# Reviewing a minibinder against a Rieske domain

The starting design was an 88-residue helical minibinder, modelled with its first three helices against a Rieske domain-containing protein from Chloroflexota. Every structure and binding outcome here was computed, and nothing was measured.

Target sequence: MSEYRRVAKTEDIEPGEMKFVREQGTAILLVNVDGNIYALSDFCTHSRCYLHEGKLKGKTLTCRCHFAEFDVTTGGVLGPPAKRSLVTYPVKVEGKHILVAI

Starting binder: SETAKERAQIERTQDNMLEMPATDMLNALENFAERAETLSMHRIAVRLFQHFEKLRREHPEKFKDVDEEQERRLKRKIERFIRILRAQ

Predicted starting complex, target first:
């Protein structure tokens, strides 16, 4: 059973920014795309690379280790060599708080 | 031939490469090339390596710490991809 937990504040992540958080041992990447907050696994699906060290342009995240590309709004693969989508997590915003269900 | 999806990835990655440390850039190119199983990935790898060489010529100080043997190994793999692409 998933439970929403506060992981960050809305002021911590401006549009176009990413924020790494660790919650209950899970590495989570928070991403702000045009005011909307998304939560994904911080690990690239085929390597041990941290996605928060990559580059976000619009909704496209490029992994720095292999140049794999992902759509952060869906977790979907946009470019090789990645073959599987990123794990995503439900997100909601309550007041100034960002909550994620793991 | 090159697709719109390939071209978009090449352009985004080329733009991102300017902001990477040179050693990370070479490592990422090598990792991509090691996984390049399709003609599309061969084309992407070739284009990104050519951009790496262009950046190295334009910014020699930024690339002073690049492992030259690693680069030569990668170049040989890229030359093989070029031969494969020309044989199509």

The binder's Thr13, Met17, Met20, Ala28, Leu29 and Leu48 surrounded the target's Phe67, while its Phe32 and Met41 covered the target's Pro80 and Pro81. Binder residues Arg12, Asp15, Glu19 and Glu37 formed salt bridges with target residues Glu69, Lys57, Lys55 and Lys83, respectively. Each mutant was made from, and compared with, the current lead, initially this design.

## 1. E19Q/A28E

This mutant was predicted to impair binding severely, and no reliable complex emerged. Glu19 on helix 1 lost the charge that paired with the target's Lys55. On helix 2, a carboxylate replaced Ala28's methyl group, probably a poor fit against the target's Cys65 and Phe67.

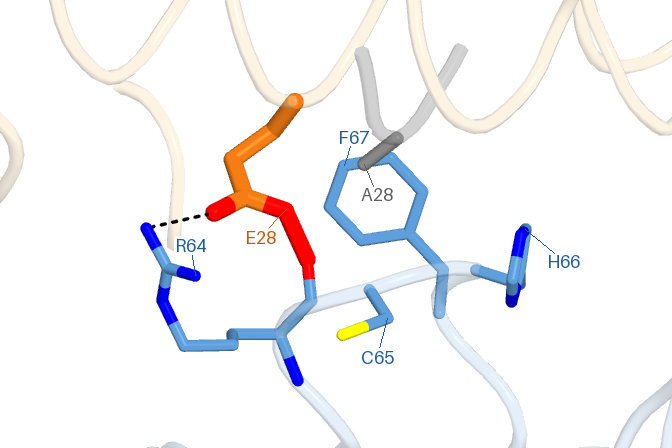
A28E beside target Arg64, Cys65, His66 and Phe67, with the old side chain gray, the new one orange and target residues blue. The close-ups each come from a single predicted structure, whose polar contacts are dashed; a bond that most other predictions lack is treated as absent in the text.

## 2. D24S/A28D

The calculation strongly disfavored this pair, again without a credible pose. Asp24 on helix 2 had only grazed the target's Arg64, so suspicion fell mainly on placing another acid at the nonpolar Ala28 site.

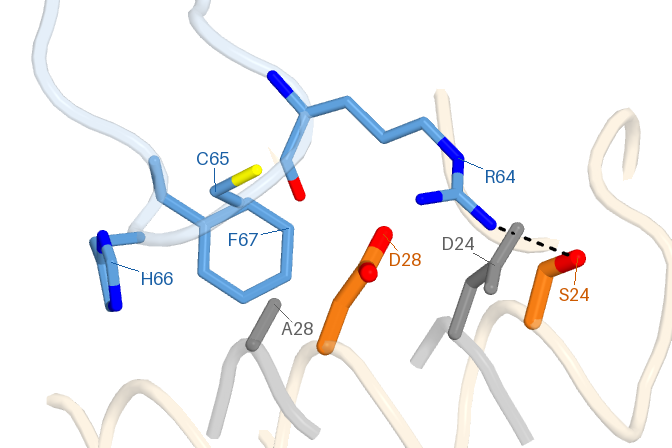
A28D and D24S near target Arg64, Cys65, His66 and Phe67.

## 3. K5R/R80E

These changes were predicted to improve binding, and the mutant became the current lead. Lys5 on helix 1 had brushed the target's Leu78, but Arg5 made no lasting contact. Position 80 on helix 4 engaged the target in neither form, so the contacts did not explain the gain.

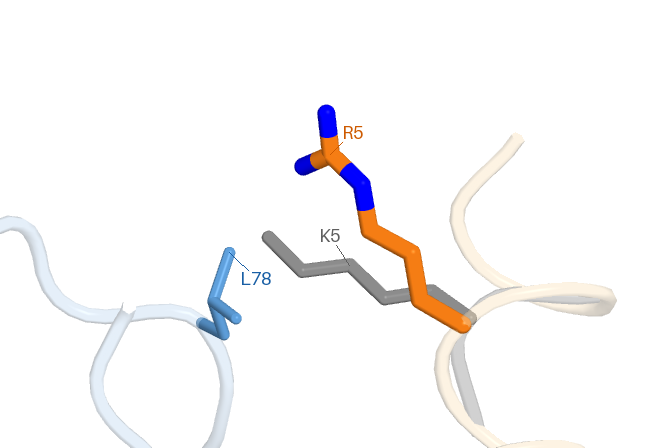
K5R near target Leu78.

## 4. D24Y/A28H

This mutant was expected to be a much weaker binder and could not be placed reliably. Tyrosine removed the charge of Asp24, which in the current lead paired with the target's Arg64. Histidine may also have crowded Ala28's spot against the target's Cys65 and Phe67.

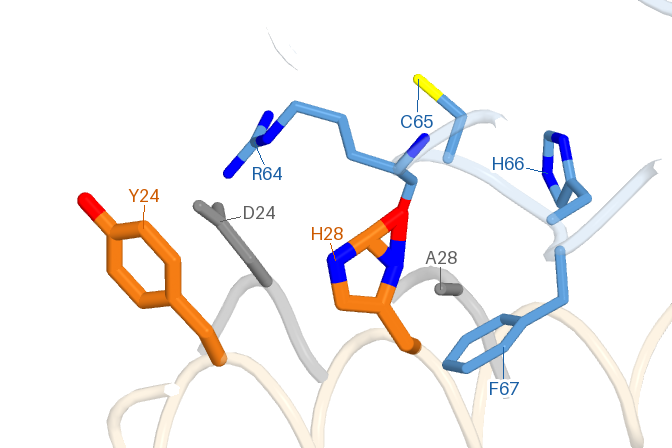
A28H and D24Y near target Arg64, Cys65, His66 and Phe67.

## 5. R35Q/E37Q

The two glutamines were disfavored by the calculation. On helix 2, Gln35 still lay against the target's His46 and Pro81 but lacked Arg35's hydrogen bond to His46. In the following loop, Gln37 gave up the salt bridge to the target's Lys83. Either loss could have contributed.

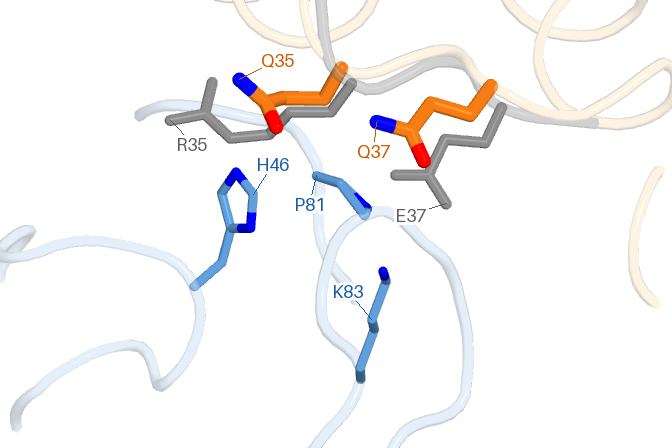
R35Q and E37Q with target His46, Pro81 and Lys83.

## 6. E37A/I44S

Binding was predicted to be greatly impaired, with no dependable pose. Alanine could not pair with the target's Lys83 as Glu37 had. Ile44 on helix 3 had hardly reached the target's Pro80, but a small polar replacement may have loosened the binder's own packing.

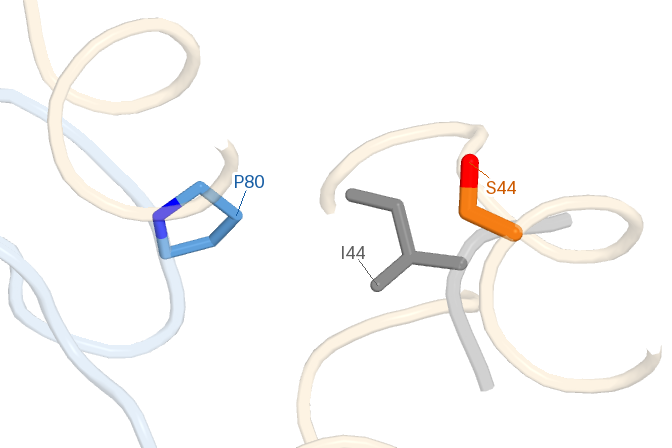
I44S near target Pro80, with the mutant laid onto the earlier design's pose.

## 7. E19D/M25L

A weaker binder was expected from this pair. The shorter Asp19 no longer bridged to the target's Lys55, a plausible cost. Leu25 on helix 2, like the methionine before it, only skimmed the target's Phe67, and new packing by the binder's Phe32 on that ring did not compensate.

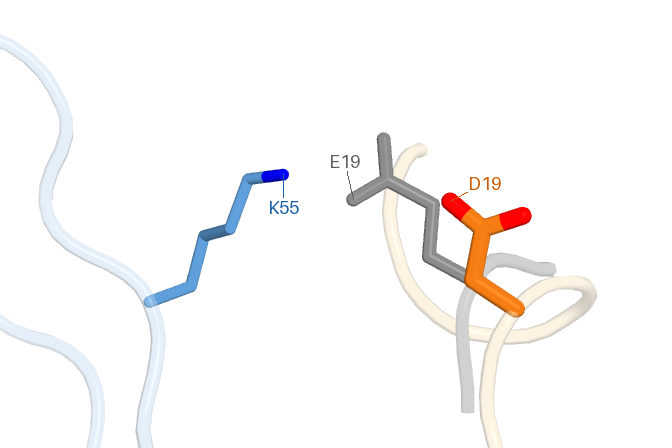
E19D near target Lys55.

## 8. R12K/M41G

The calculation heavily disfavored this mutant and found no convincing complex. Lysine kept the charge with which Arg12, on helix 1, had bound the target's Glu69. Glycine was more drastic, removing the side chain that covered the target's Pro80 and Pro81 and possibly destabilizing helix 3.

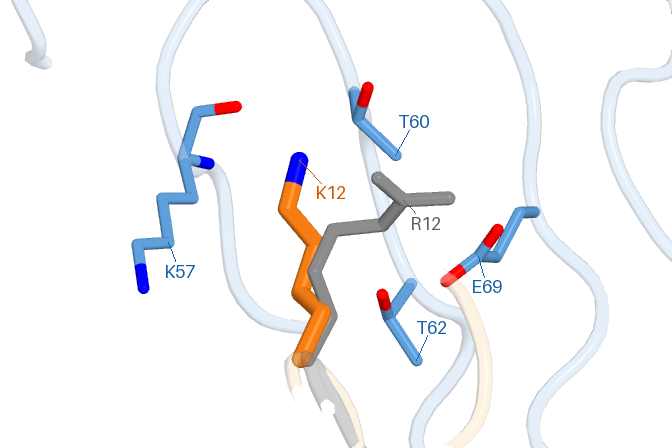
R12K near target Lys57, Thr60, Thr62 and Glu69, with the mutant laid onto the earlier design's pose.

## 9. N16F/R35H

This pair was predicted to improve binding greatly and became the current lead, retaining K5R/R80E. Asn16 on helix 1 had rested on the target's Lys55, whereas Phe16 spread across Gly54, Lys55, Thr62 and Arg64. His35 kept only its packing on the target's His46. The gain therefore probably came from the ring covering backbone and the nonpolar parts of these side chains, although N16F was not tested alone.

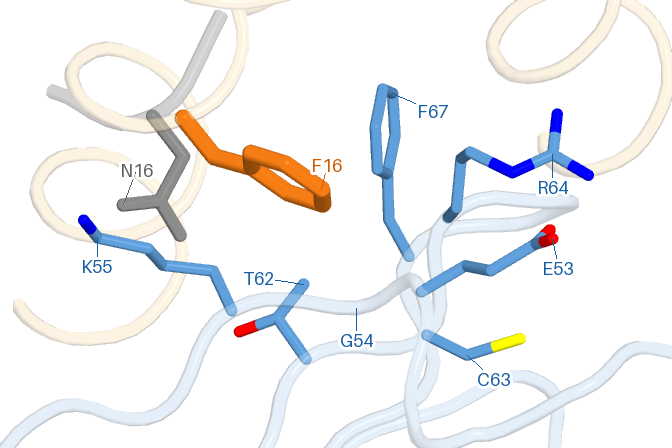
N16F among target Gly54, Lys55, Thr62, Arg64 and their neighbors.

## 10. R12F/E37D

These changes were predicted to impair binding. Phe12 lay against the target's Lys57 and Thr60 but could not bridge to Glu69, and Asp37 fell short of the target's Lys83. The binder's Arg5 took over the Glu69 pairing, apparently without making up the difference.

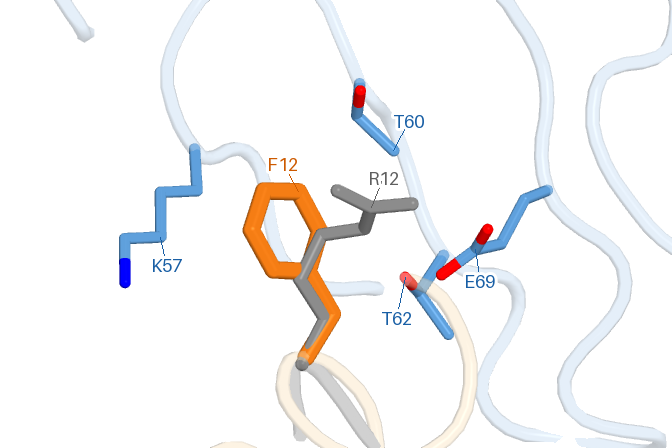
R12F beside target Lys57, Thr60, Thr62 and Glu69.

## 11. D24E/E37Y

Predicted binding was essentially unchanged, so the current lead stayed. Glu24 preserved the salt bridge to the target's Arg64, while Tyr37 made no stable contact. The bridge to the target's Lys83 thus seemed dispensable, at least alongside Glu24.

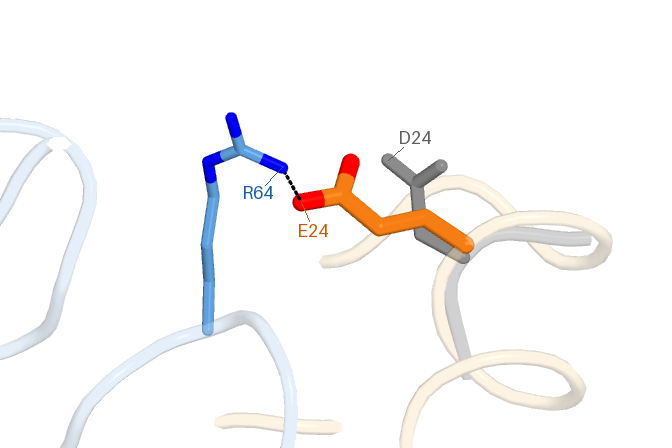
D24E beside target Arg64.

## 12. R5F/D24Y

The mutant was expected to be a far weaker binder. In the current lead, Arg5 hydrogen-bonded to the backbone of the target's Leu78, which Phe5 could only lean against. Tyr24 traded the salt bridge with the target's Arg64 for a glancing touch. Aromatic bulk apparently did not replace these polar interactions.

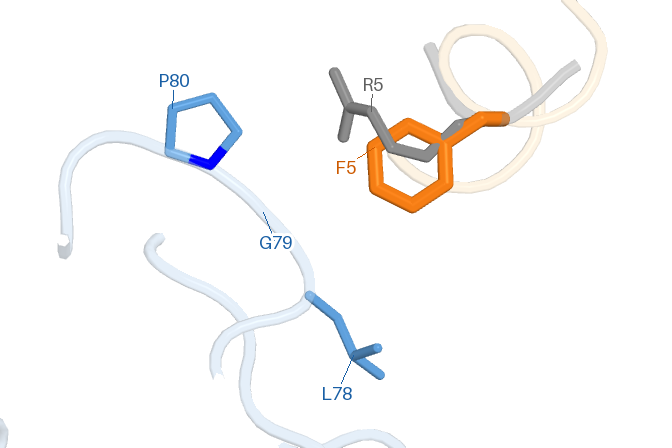
R5F near target Leu78, Gly79 and Pro80.

## 13. Q9R/A28N

This combination was strongly disfavored by the calculation. On helix 1, Arg9 kept Gln9's hydrogen bonds to the target backbone at Phe67 and Pro80 and added a salt bridge to Glu69. Asn28 left the target's Cys65 and bonded to Arg64's backbone. However, the binder's Met20 and Leu29 lost the target's Phe67, and its Phe32 shifted there from Pro81. Disturbed hydrophobic packing probably outweighed the new bonds.

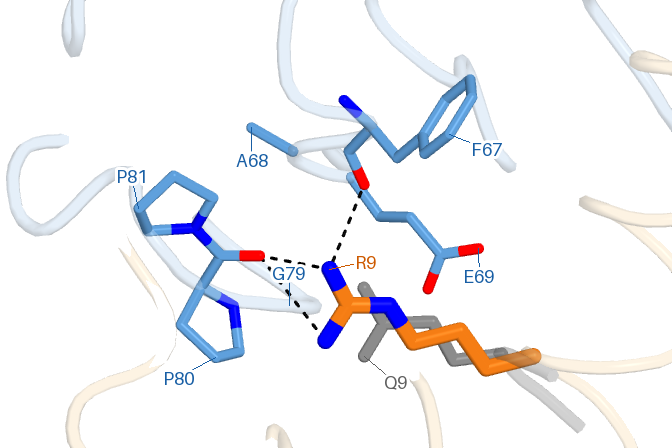
Q9R near target Phe67, Glu69, Gly79 and Pro80.

## 14. F32H/E37Q

The calculation disfavored this mutant. On helix 2, His32 exchanged Phe32's packing on the target's Pro81 for a hydrogen bond to His66's backbone, and Gln37 barely reached the target's Lys83. Since losing that salt bridge had been tolerated once, reduced proline coverage was the likelier cause.

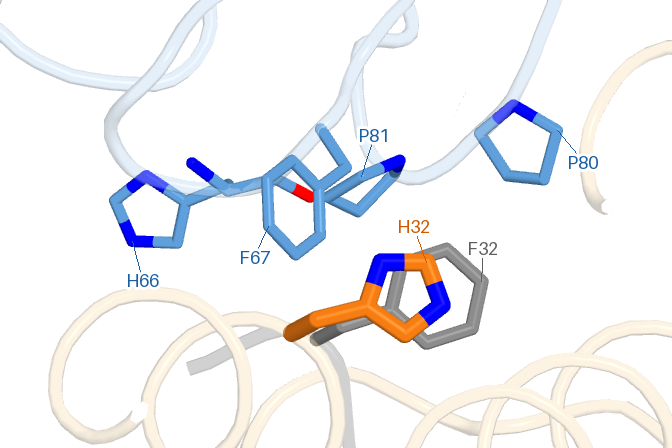
F32H near target His66, Phe67, Pro80 and Pro81.

## 15. E19Q/M41F

These changes were predicted to impair binding sharply. Neutral Gln19 lost the salt bridge to the target's Lys55. Phe41 reached the target's Pro80 but not Pro81, which the binder's Phe32 also left. A rigid ring may have fitted the prolines less well than flexible methionine.

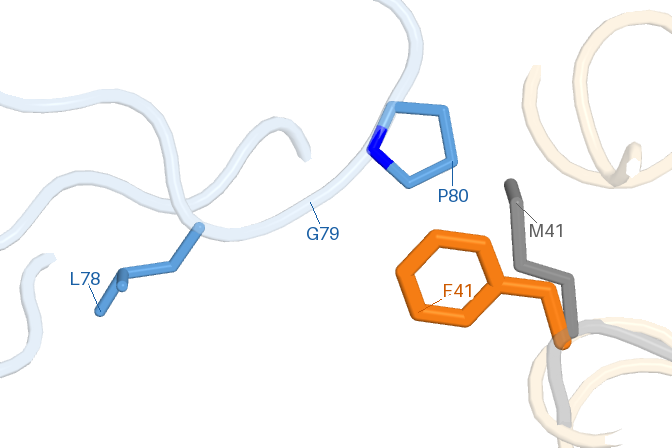
M41F near target Leu78, Gly79 and Pro80, with the old binder laid onto the new pose.

## 16. F16D/R56K

A much weaker binder was expected, and no trustworthy pose was found. Arg56 on helix 3 had no persistent target contact, pointing to the loss of Phe16. Despite the target's nearby Lys55 and Arg64, this patch seemed to prefer a nonpolar cover to a complementary charge.

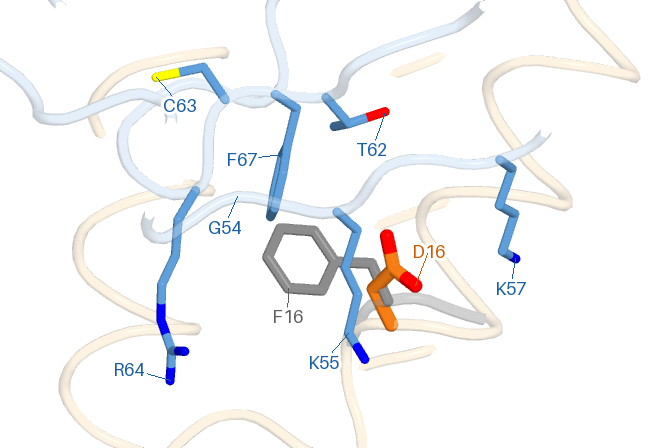
F16D among target Gly54, Lys55, Thr62, Arg64 and their neighbors.

## 17. F16L/E19D

This pair was predicted to impair binding. Leu16 retained the target's Lys55, Thr62 and Arg64 and reached Phe67, but lost Gly54. Asp19 kept the salt bridge to the target's Lys55 this time, though not Glu19's packing against it. Both smaller side chains may have covered this edge less fully.

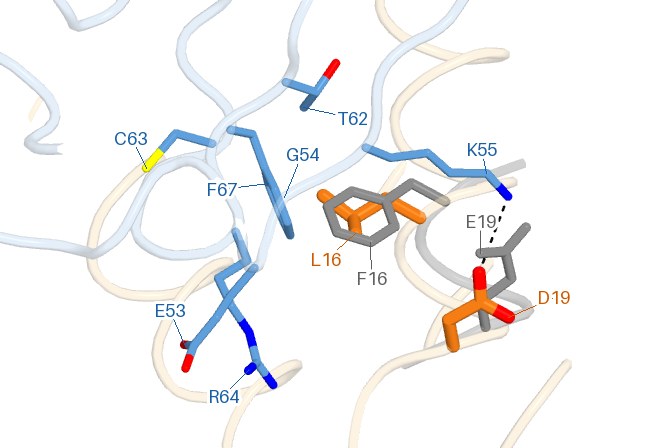
F16L and E19D near target Gly54, Lys55, Thr62, Arg64 and Phe67.

## 18. Q9H/M41I

The calculation came out heavily against this mutant. His9 hydrogen-bonded to the target backbone at Phe67 but no longer at Pro80, suggesting that glutamine's amide better spanned the two. Branched Ile41 missed the target's Pro81, and the binder's Leu48 lost the target's Phe67.

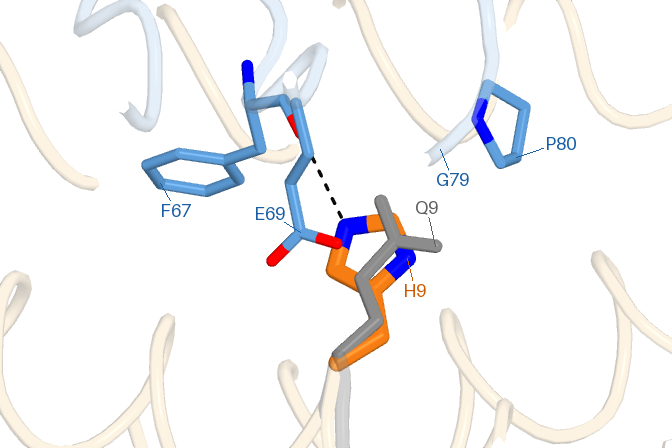
Q9H beside target Phe67, Glu69, Gly79 and Pro80.

## 19. M17F/F32S

This mutant was expected to be a weaker binder. On helix 1, Phe17 packed on the target's Phe67, which Met17 had only grazed in the current lead. Ser32 touched the target's His66 and Phe67 instead of Pro81. The binder's Met20 and Leu29 lost that Phe67 ring, and its Asn31 lost a hydrogen bond to the target's Cys65 backbone, probably offsetting the added packing.

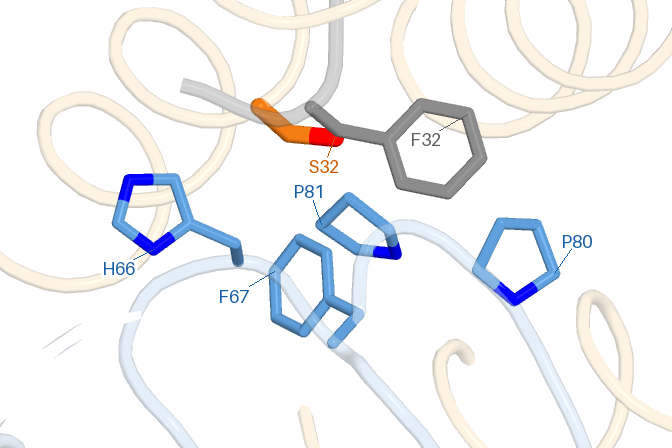
F32S near target His66, Phe67, Pro80 and Pro81.

## The resulting design

The best design was mutant 9, carrying K5R/N16F/R35H/R80E. It had a confidently modelled interface and was expected to be a far stronger binder than the starting design.

Final binder: SETARERAQIERTQDFMLEMPATDMLNALENFAEHAETLSMHRIAVRLFQHFEKLRREHPEKFKDVDEEQERRLKRKIEEFIRILRAQ

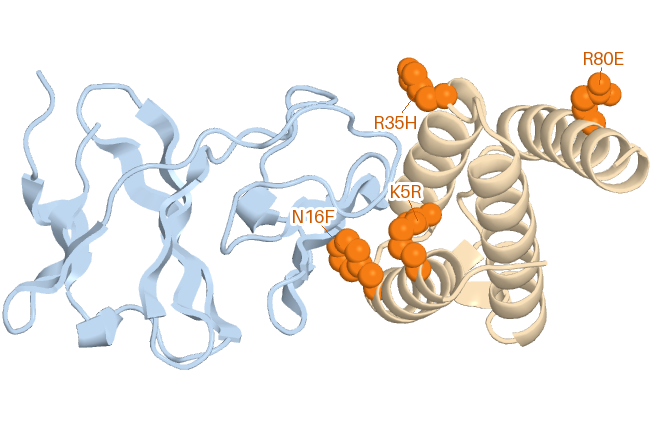
The final complex, with the target pale blue, the binder pale orange and side chains that differ from the start as orange spheres.

## What this target wants

Because changes came in pairs, individual preferences remain inferences. The predictions favor a close nonpolar fit around the target's Phe67, supplied by binder residues including Met20, Ala28, Leu29 and Leu48. They favor an aromatic ring at binder position 16, over the target's Gly54, Lys55, Thr62 and Arg64, and Phe32 with flexible Met41 at the target's prolines.

Around this core, they favor the binder's Gln9 and Arg5 for hydrogen bonds to target backbone. Preferred charge pairs join binder Arg12 to target Glu69, binder Glu19 to target Lys55, and either acid at binder position 24 to target Arg64. The binder's Glu37 appears more negotiable.

The predictions argue against larger polar or charged residues at binder position 28, an acid at 16, polar replacements at 32, and glycine, isoleucine or phenylalanine at 41. Extra bonds that came with disrupted packing on the target's Phe67 or Pro81 were not favored.